# Changes to a minibinder against a Psychrosphaera protein

The target was the NADH:ubiquinone oxidoreductase intermediate-associated protein 30 domain-containing protein from Psychrosphaera.

Target sequence: MVGINDYTGSEELANWRITNDSVMGGKSQGEIILAQDRVLFTGEISLENNGGFTSTFHPVTSLEPGIDTISIDVQGDGHIYQLRLVTIVDGYRLSYKQDFATSLNERQQITFKLSDFQAYFRGRNIDNAPELTSENIVEVGFLLNFTKLIIHPKKNHKPKTFSLSIFKISFD

Starting binder sequence: MNERIIRKLKKIKKDYEKFKSDKALKKEIKRALDKVEDHPDVRADPQLQDQIEFILEMMYEDDEEEEQQ

Backbone model:
């Protein structure tokens, strides 16, 4: 199978990499729960101890060249999440990023053009970045950065639950 | 060996938080983080790479906010 869209099997748990801010002293606790029809990226996110992020990534293999879009079928909780695509160029990882908003309990199908992603190398935006091409994508991921909550910064001192259901990831 | 790298990253993050306004120190910290990411043990550990990328993202975002103010 050309690896498109089937990240939900029970054997896929080991393929989802989870990174929480806890390695550096933060208190966020994101996790992956596999179900038959979805992957659930869920847990608690906290600004405590200069934390505020949680992420998960899955390998991407065998994409055909000439694919121009990624589409996601998700259901969120009102947080703004970030979709990331990772490529390897000359042995270095580049991150291509797009934010997307969610509404509580609303299932959404969102399509992103690969050409619209912003490229980053080790945290800095890259002018004249290499073209993001489908055959170079090696990982897809989702990140929640709690420091981007805008509405009530003072009320966000407490840990917050987050929940993102991922039903399908498609490259076209 | 991973414990040594994690301890070094915690110290770097702590120094950054303590001395955010020192532009010369921030530049040194960014260079130190680049070198840590080039370490073979880090290049083999995607979770450590994720951590370092986030630290650097926060540092570059802080710089952008300071320039806008």
């Amino acid at each position: 199978m050309v690896g498109i869209n089937d990240y939900t099997g029970s054997e896929e748990l080991a393929n989802w990499r989870i990174t929480n801010d806890s390695v550096m002293g933060g208190k966020s606790q994101g996790e992956i729960i596999l179900a038959q029809d979805r992957v659930l990226f869920t847990g608690e996110i906290s600004l405590e101890n200069n934390g505020g992020f949680t992420s998960t990534f899955h390998p991407v293999t065998s994409l055909e060249p000439g694919i121009d879009t990624i589409s996601i079928d998700v259901q969120g909780d009102g947080h703004i999440y970030q979709l990331r695509l990772v490529t390897i160029v000359d042995g270095y990882r580049l991150s291509y990023k797009q934010d997307f908003a969610t509404s509580l309990n609303e299932r959404q199908q969102i399509t992103f053009k690969l050409s619209d992603f912003q490229a980053y190398f080790r945290g800095r935006n890259i002018d004249n970045a290499p073209e993001l091409t489908s055959e170079n994508i090696v990982e897809v991921g989702f990140l929640l950065n709690f420091t981007k909550l805008i509405i009530h910064p003072k009320k966000n001192h407490k840990p917050k639950t987050f929940s993102l259901s991922i039903f399908k990831i498609s490259f076209d | 060996m991973n414990e040594r790298i994690i301890r070094k990253l915690k110290k770097i993050k702590k120094d950054y938080e303590k001395f955010k306004s020192d532009k010369a120190l921030k530049k040194e910290i960014k260079r130190a983080l680049d070198k840590v990411e080039d370490h073979p043990d880090v290049r083999a550990d995607p979770q450590l790479q994720d951590q370092i990328e986030f630290i650097l993202e926060m540092m570059y975002e802080d710089d952008e906010e300071e320039e806008q103010q």

All structures and outcomes below are predictions from a structural model, plausible but never checked by experiment.

1. With Lys10Arg in helix 1, the binder was predicted to bind the target about equally well. Lysine had rested against target Met24, and arginine did the same while adding a hydrogen bond to the backbone of target Val23. The added bond brought no evident benefit, and the starting sequence remained the working design.

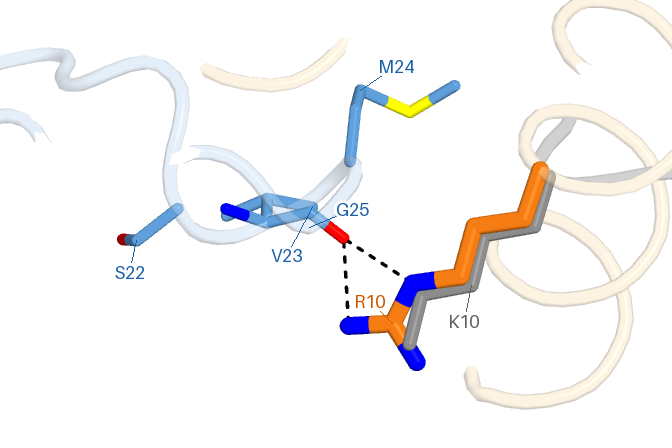
Lys10Arg beside target Val23 and Met24, with the old side chain in gray, the new one in orange and target residues in blue. In every panel, a dashed line is a polar contact in that particular model; the text follows the consensus of the predictions, so the two can differ.

2. The computed outcome of Glu57Trp, in helix 4, was a loss of binding. Glutamate had formed salt bridges with target Arg84 and Lys97, whereas tryptophan lay against target Leu143 and Asn145. The new packing probably could not make up for taking an acid away from that positive patch. Glu57 was retained.

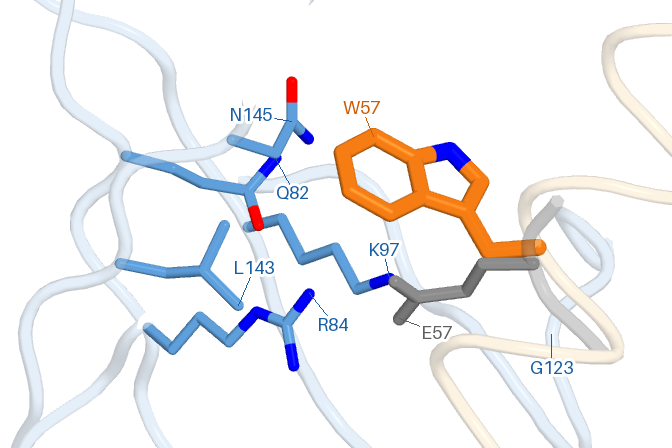
Glu57Trp with target Arg84, Lys97, Leu143 and Asn145.

3. Following Asp34Asn in helix 2 and Gln51Ala in helix 4, the modelled complex was more stable. Asn34 kept a backbone hydrogen bond to target Arg122 but gave up the salt bridge. Gln51 had touched target Thr19, Val23, Met24 and Phe53 and bonded to the Asn20 backbone, while alanine touched only Val23. Binder Gln47 and Asp50 gained packing against target Thr19 and Phe57, respectively, so the smaller residue may have let the helix settle, though neither change was tested alone. This mutant became the working design.

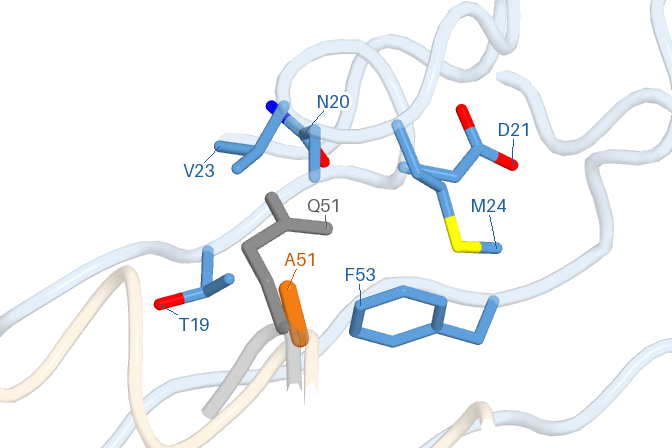
Gln51Ala among target Thr19, Asn20, Val23, Met24 and Phe53.

4. Phe54Glu, in helix 4, yielded a binder expected to grip the target less firmly than the working design. The ring had sat among target Met24, Phe53 and Asn145. Glutamate gained a salt bridge to target Arg84 and a hydrogen bond to Asn145 but lost Met24. Placing a charge in this partly hydrophobic site likely cost more than those bonds returned, and the change was dropped.

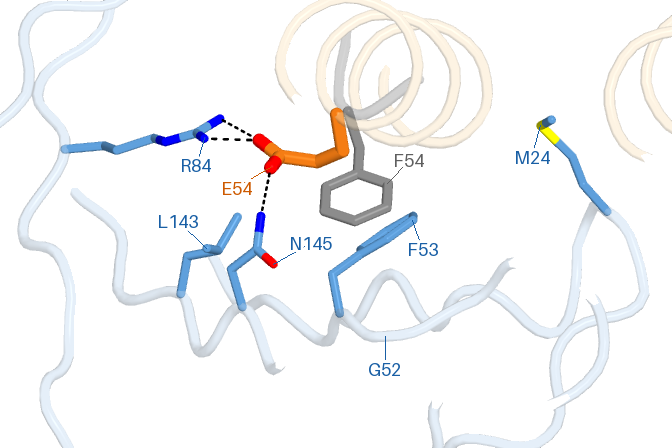
Phe54Glu with target Met24, Phe53, Arg84 and Asn145.

5. The Asn34Met variant roughly kept its predicted affinity. At this helix 2 position, packing against target Arg122 replaced the backbone hydrogen bond to the same residue, which suggests that either kind of contact could serve. The working design kept Asn34.

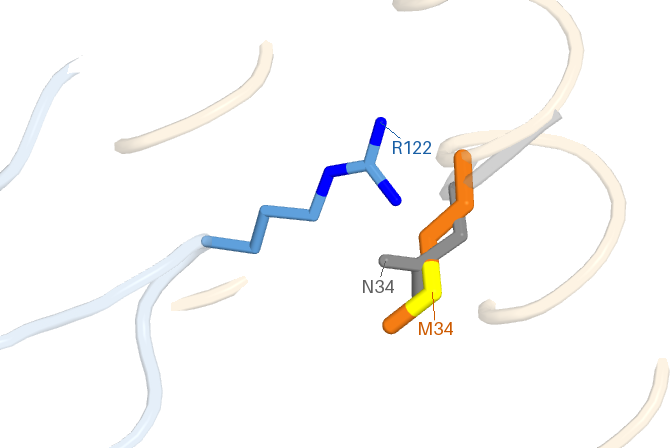
Asn34Met next to target Arg122.

6. In comparison to the working design, the binder carrying Asp41Glu and Phe54Glu showed a loss of computed affinity. Position 41, in helix 3, had no lasting contact with the target as either acid. Glu54 again paired with target Arg84 and lost Met24. Since Phe54Glu alone had done similar harm, it was the probable cause. Neither change was kept.

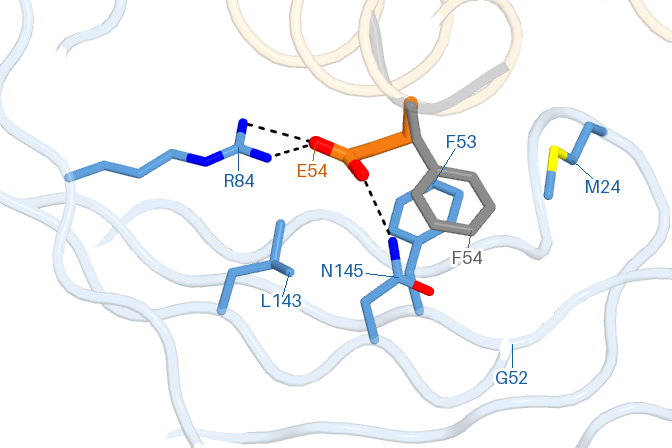
Phe54Glu amid target Met24, Phe53, Arg84 and Leu143.

7. When Ala51Glu and Leu56Val were made in helix 4, the binder was predicted to bind far worse. Glu51 pressed against target Asp21, Val23, Met24 and Phe53 and formed hydrogen bonds to the backbone there. Val56 touched target Gly123 and Arg124 instead of Arg122. An acid crowded between hydrophobic groups and another acid is a plausible liability, but the valine may have contributed too. Both were discarded.

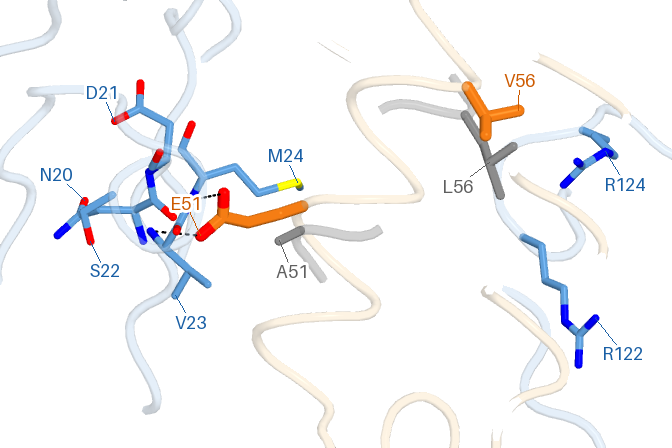
Ala51Glu and Leu56Val with target Asp21, Val23, Met24, Arg122 and Arg124.

8. The modelled result of Lys10Ala, Asp50Gln and Glu61Lys was a large loss of binding. In helix 1, Ala10 scarcely reached target Met24 and Gly25. In helix 4, Gln50 made only a hydrogen bond to target Arg17 where aspartate had made a salt bridge, and position 61 stayed at the fringe of the interface. The lost charge pair and the lost packing could both have mattered. The working design was unchanged.

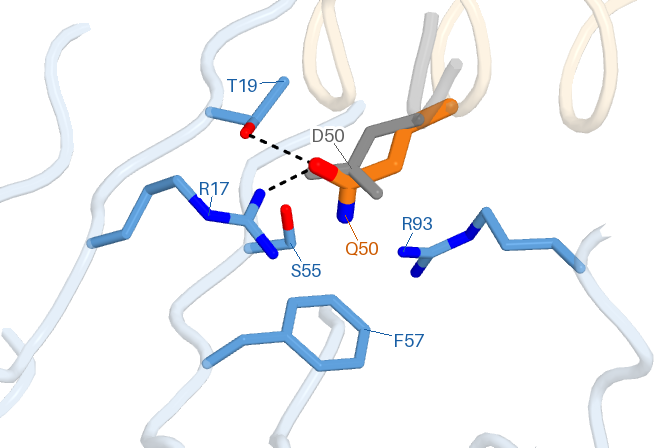
Asp50Gln with target Arg17, Thr19, Phe57 and Arg93.

9. After Lys14Val, in helix 1, the predicted complex was about as stable as before. Lysine and valine alike only grazed target Asn50, so there was apparently little to gain or lose. Lys14 stayed.

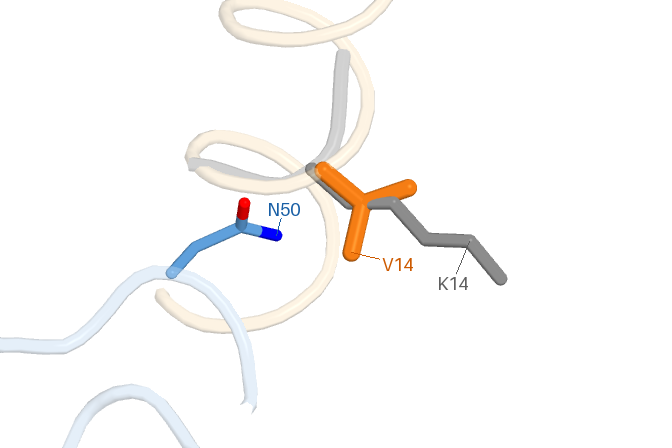
Lys14Val near target Asn50.

10. Gln49Glu and Glu53Tyr, both in helix 4, gave a binder computed to hold the target less firmly than the working design. Glu49 turned a hydrogen bond with target Arg93 into a salt bridge. Tyr53 leaned on target Arg93 and Arg122, abandoning the glutamate's salt bridge to Arg84 and hydrogen bond to Ser95. As in mutant 2, removing an acid from target Arg84 may have been the cost, although this pair did not isolate it. Neither change was carried forward.

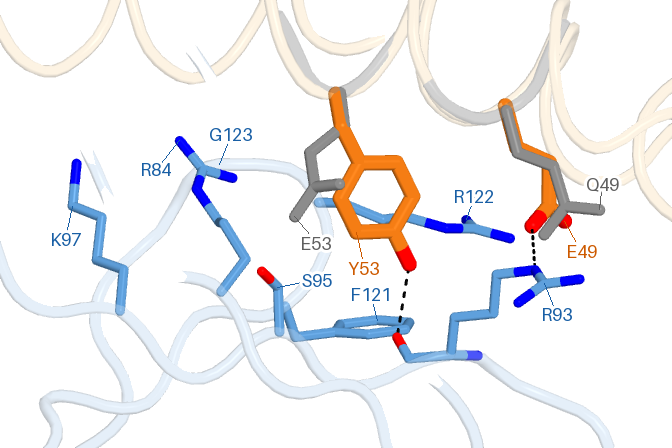
Glu53Tyr and Gln49Glu with target Arg84, Arg93, Ser95 and Arg122.

11. The variant with Asp38Ile and Asp50Lys lost much of its predicted affinity. In helix 2, Ile38 gave up the salt bridge to target Arg122. In helix 4, Lys50 lost the one to target Arg17 and, despite pairing with target Glu139, brought a positive charge close to Arg93. Each change took an acid away from an arginine-rich surface, a likely reason for the decline. Both aspartates were retained.

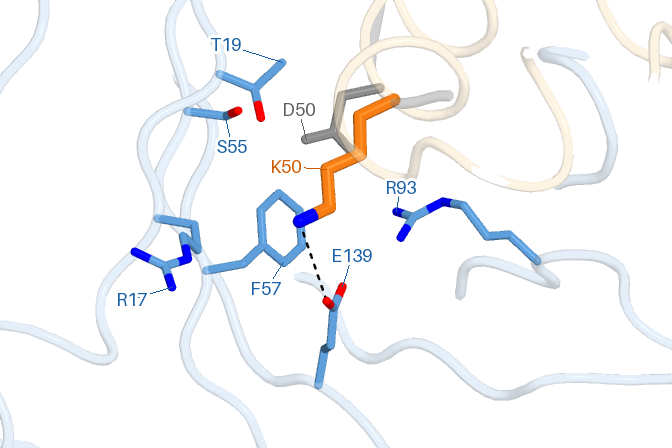
Asp50Lys with target Arg17, Arg93 and Glu139.

12. Relative to the working design, the binder carrying Glu17Asn, Gln47Leu and Phe54Ala showed a large drop in modelled affinity. Asn17, in helix 1, added a hydrogen bond to target Asn50. In helix 4, Leu47 still lay against target Arg17 and Thr19 but could not bond to the Ile18 backbone, and Ala54 kept target Phe53 while losing Met24 and Asn145. Loss of the ring would fit mutant 4, but the effects could not be separated. The mutant was set aside.

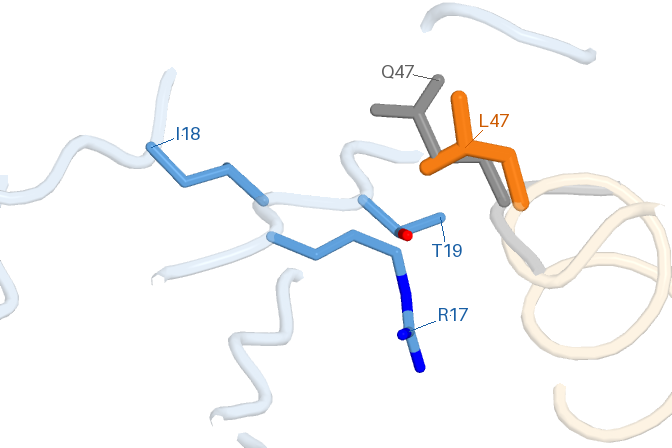
Gln47Leu beside target Arg17, Ile18 and Thr19.

13. With Ile6Val in helix 1, the binder was expected to bind the target better. The shorter side chain still met target Val23, and binder Met1 now joined it there, while binder Glu37 lost its salt bridge to target Arg122. Trimming the residue may have made room for the binder's N-terminus, though the contacts offer no firm explanation. This mutant became the working design.

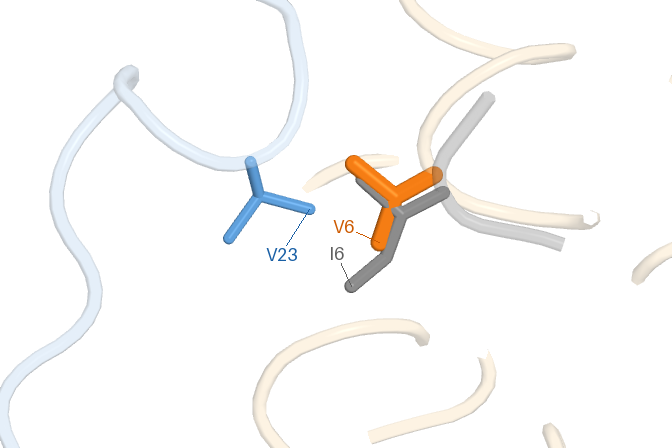
Ile6Val against target Val23.

14. The outcome of Glu37Met, Pro46Lys and Met58Arg was no real change in predicted binding. Met37, in helix 2, lay against target Arg122 as glutamate had. In helix 4, Lys46 paired with target Glu139 but sat near Arg17 and Arg93, so attraction and repulsion may have cancelled. Arg58 only brushed target Asn145, Thr147 and Lys148. The mutant was not adopted.

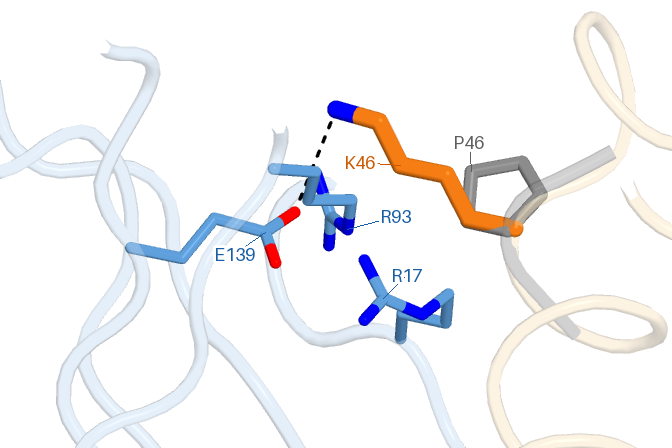
Pro46Lys with target Arg17, Arg93 and Glu139.

15. Following Lys10Arg, now on the design containing Val6, the computed complex was about equally stable. Arginine preserved the packing against target Met24 and Gly25 and bonded to the backbone of Ser22. As in mutant 1, an extra backbone bond made no clear difference, and lysine was kept.

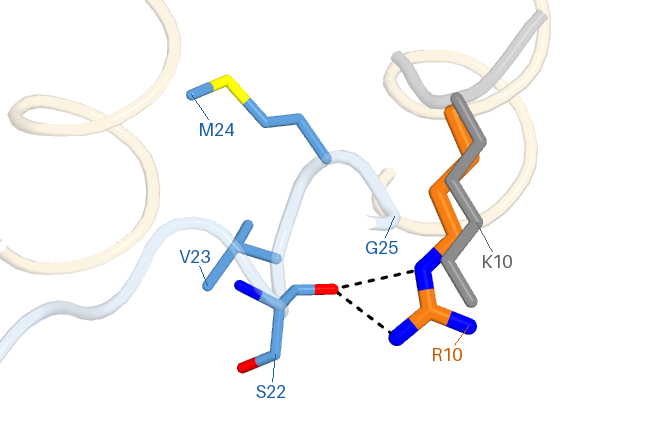
Lys10Arg with target Ser22, Met24 and Gly25.

16. Lys13Met, Lys26Arg and Met58Arg yielded a binder predicted to grip the target more firmly than the working design. In helix 1, Met13 stayed against target Met24 and bonded to Asn50 through its own backbone, while binder Leu9 and Tyr16 gained packing on those same target residues. Position 26, in helix 2, made no lasting contact. Unlike the methionine before it, Arg58 engaged the target, bonding to the backbone of Asn50 and Gly51 and resting on Thr147. It had not made those bonds in mutant 14, so it may have depended on removal of the nearby Lys13 charge. All three changes entered the working design.

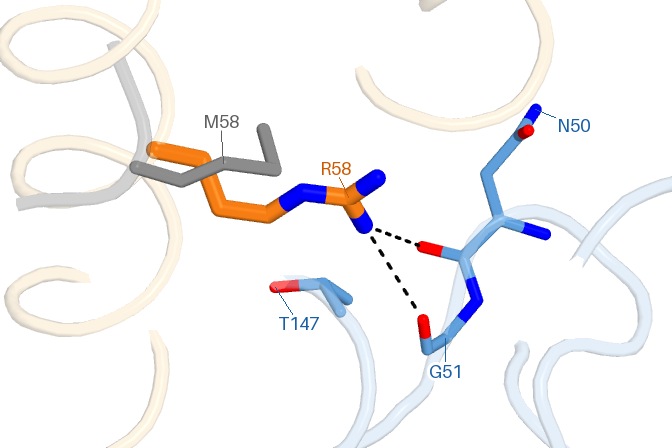
Met58Arg with target Asn50, Gly51 and Thr147.

17. The variant with Lys10Arg and Pro46Lys kept about the same modelled affinity. Arg10 gained a bond to the backbone of target Ser22 but no longer lay against Val23. Lys46 again combined a salt bridge to target Glu139 with a close approach to the like-charged Arg17. Each looked like an even trade, and neither was kept.

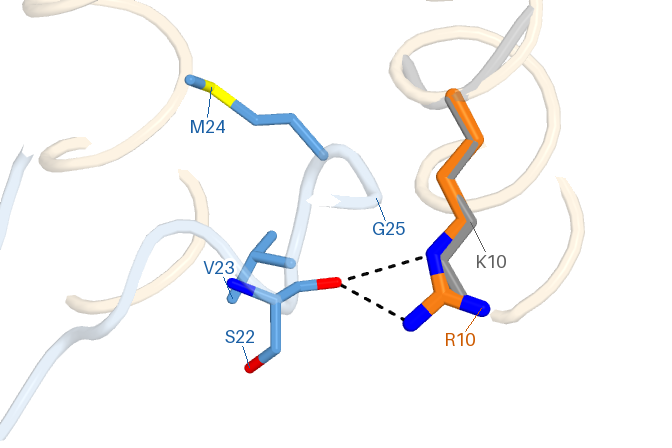
Lys10Arg alongside target Ser22, Val23, Met24 and Gly25.

18. Compared with the working design, the binder carrying Lys10Arg alone showed no real change in predicted affinity. It made the same exchange of packing on target Val23 for a bond to Ser22, suggesting that either long, basic side chain suited this spot. The result also implied that Pro46Lys had been close to neutral in mutant 17. Lys10 remained.

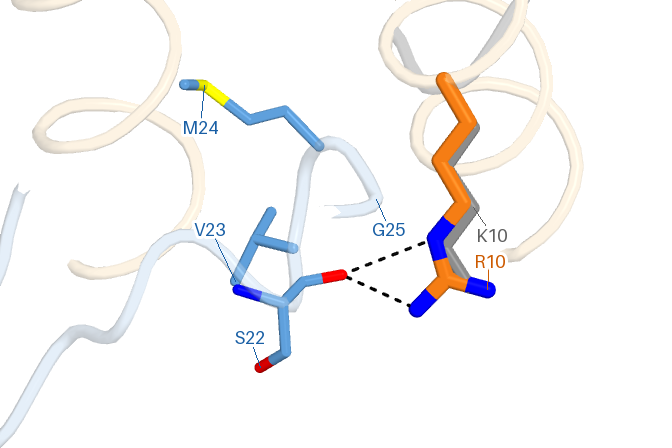
Lys10Arg and the target stretch from Ser22 to Gly25.

The best design overall was mutant 16, which was predicted to bind far better than the starting binder and had a confidently modelled interface. It carried Ile6Val, Lys13Met, Lys26Arg, Asp34Asn, Gln51Ala and Met58Arg.

Final binder sequence: MNERIVRKLKKIMKDYEKFKSDKALRKEIKRALNKVEDHPDVRADPQLQDAIEFILERMYEDDEEEEQQ

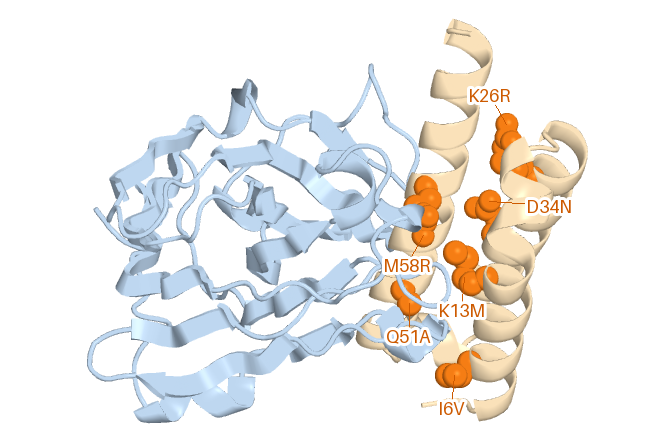
The whole final complex, with the target in pale blue, the binder in pale orange and the side chains that differ from the start as orange spheres.

The predictions favored a binder that met the target's basic residues with acids, chiefly from helix 4: Asp50 facing target Arg17, Glu53 facing Arg84, and Glu57 facing Arg84 and Lys97, along with Asp38 from helix 2 facing Arg122. Every mutant that replaced one of these fared worse, though only Glu57 was tested alone. Around target Val23, Met24 and Phe53, the predictions favored well-fitted nonpolar side chains: phenylalanine at binder position 54, valine at 6 and, as parts of combined changes, alanine at 51 and methionine at 13. Gln47 and Arg58 of the binder supplied hydrogen bonds to the target backbone, while positions 10, 14, 34 and 46 tolerated at least one alternative.

The predictions argued against acids at binder positions 51 and 54, against losing the ring at 54, and against neutralizing or reversing the charge at 38, 50, 53 or 57. A new hydrogen bond or salt bridge was often not enough to improve predicted binding, particularly where it displaced existing packing or an existing charge pair.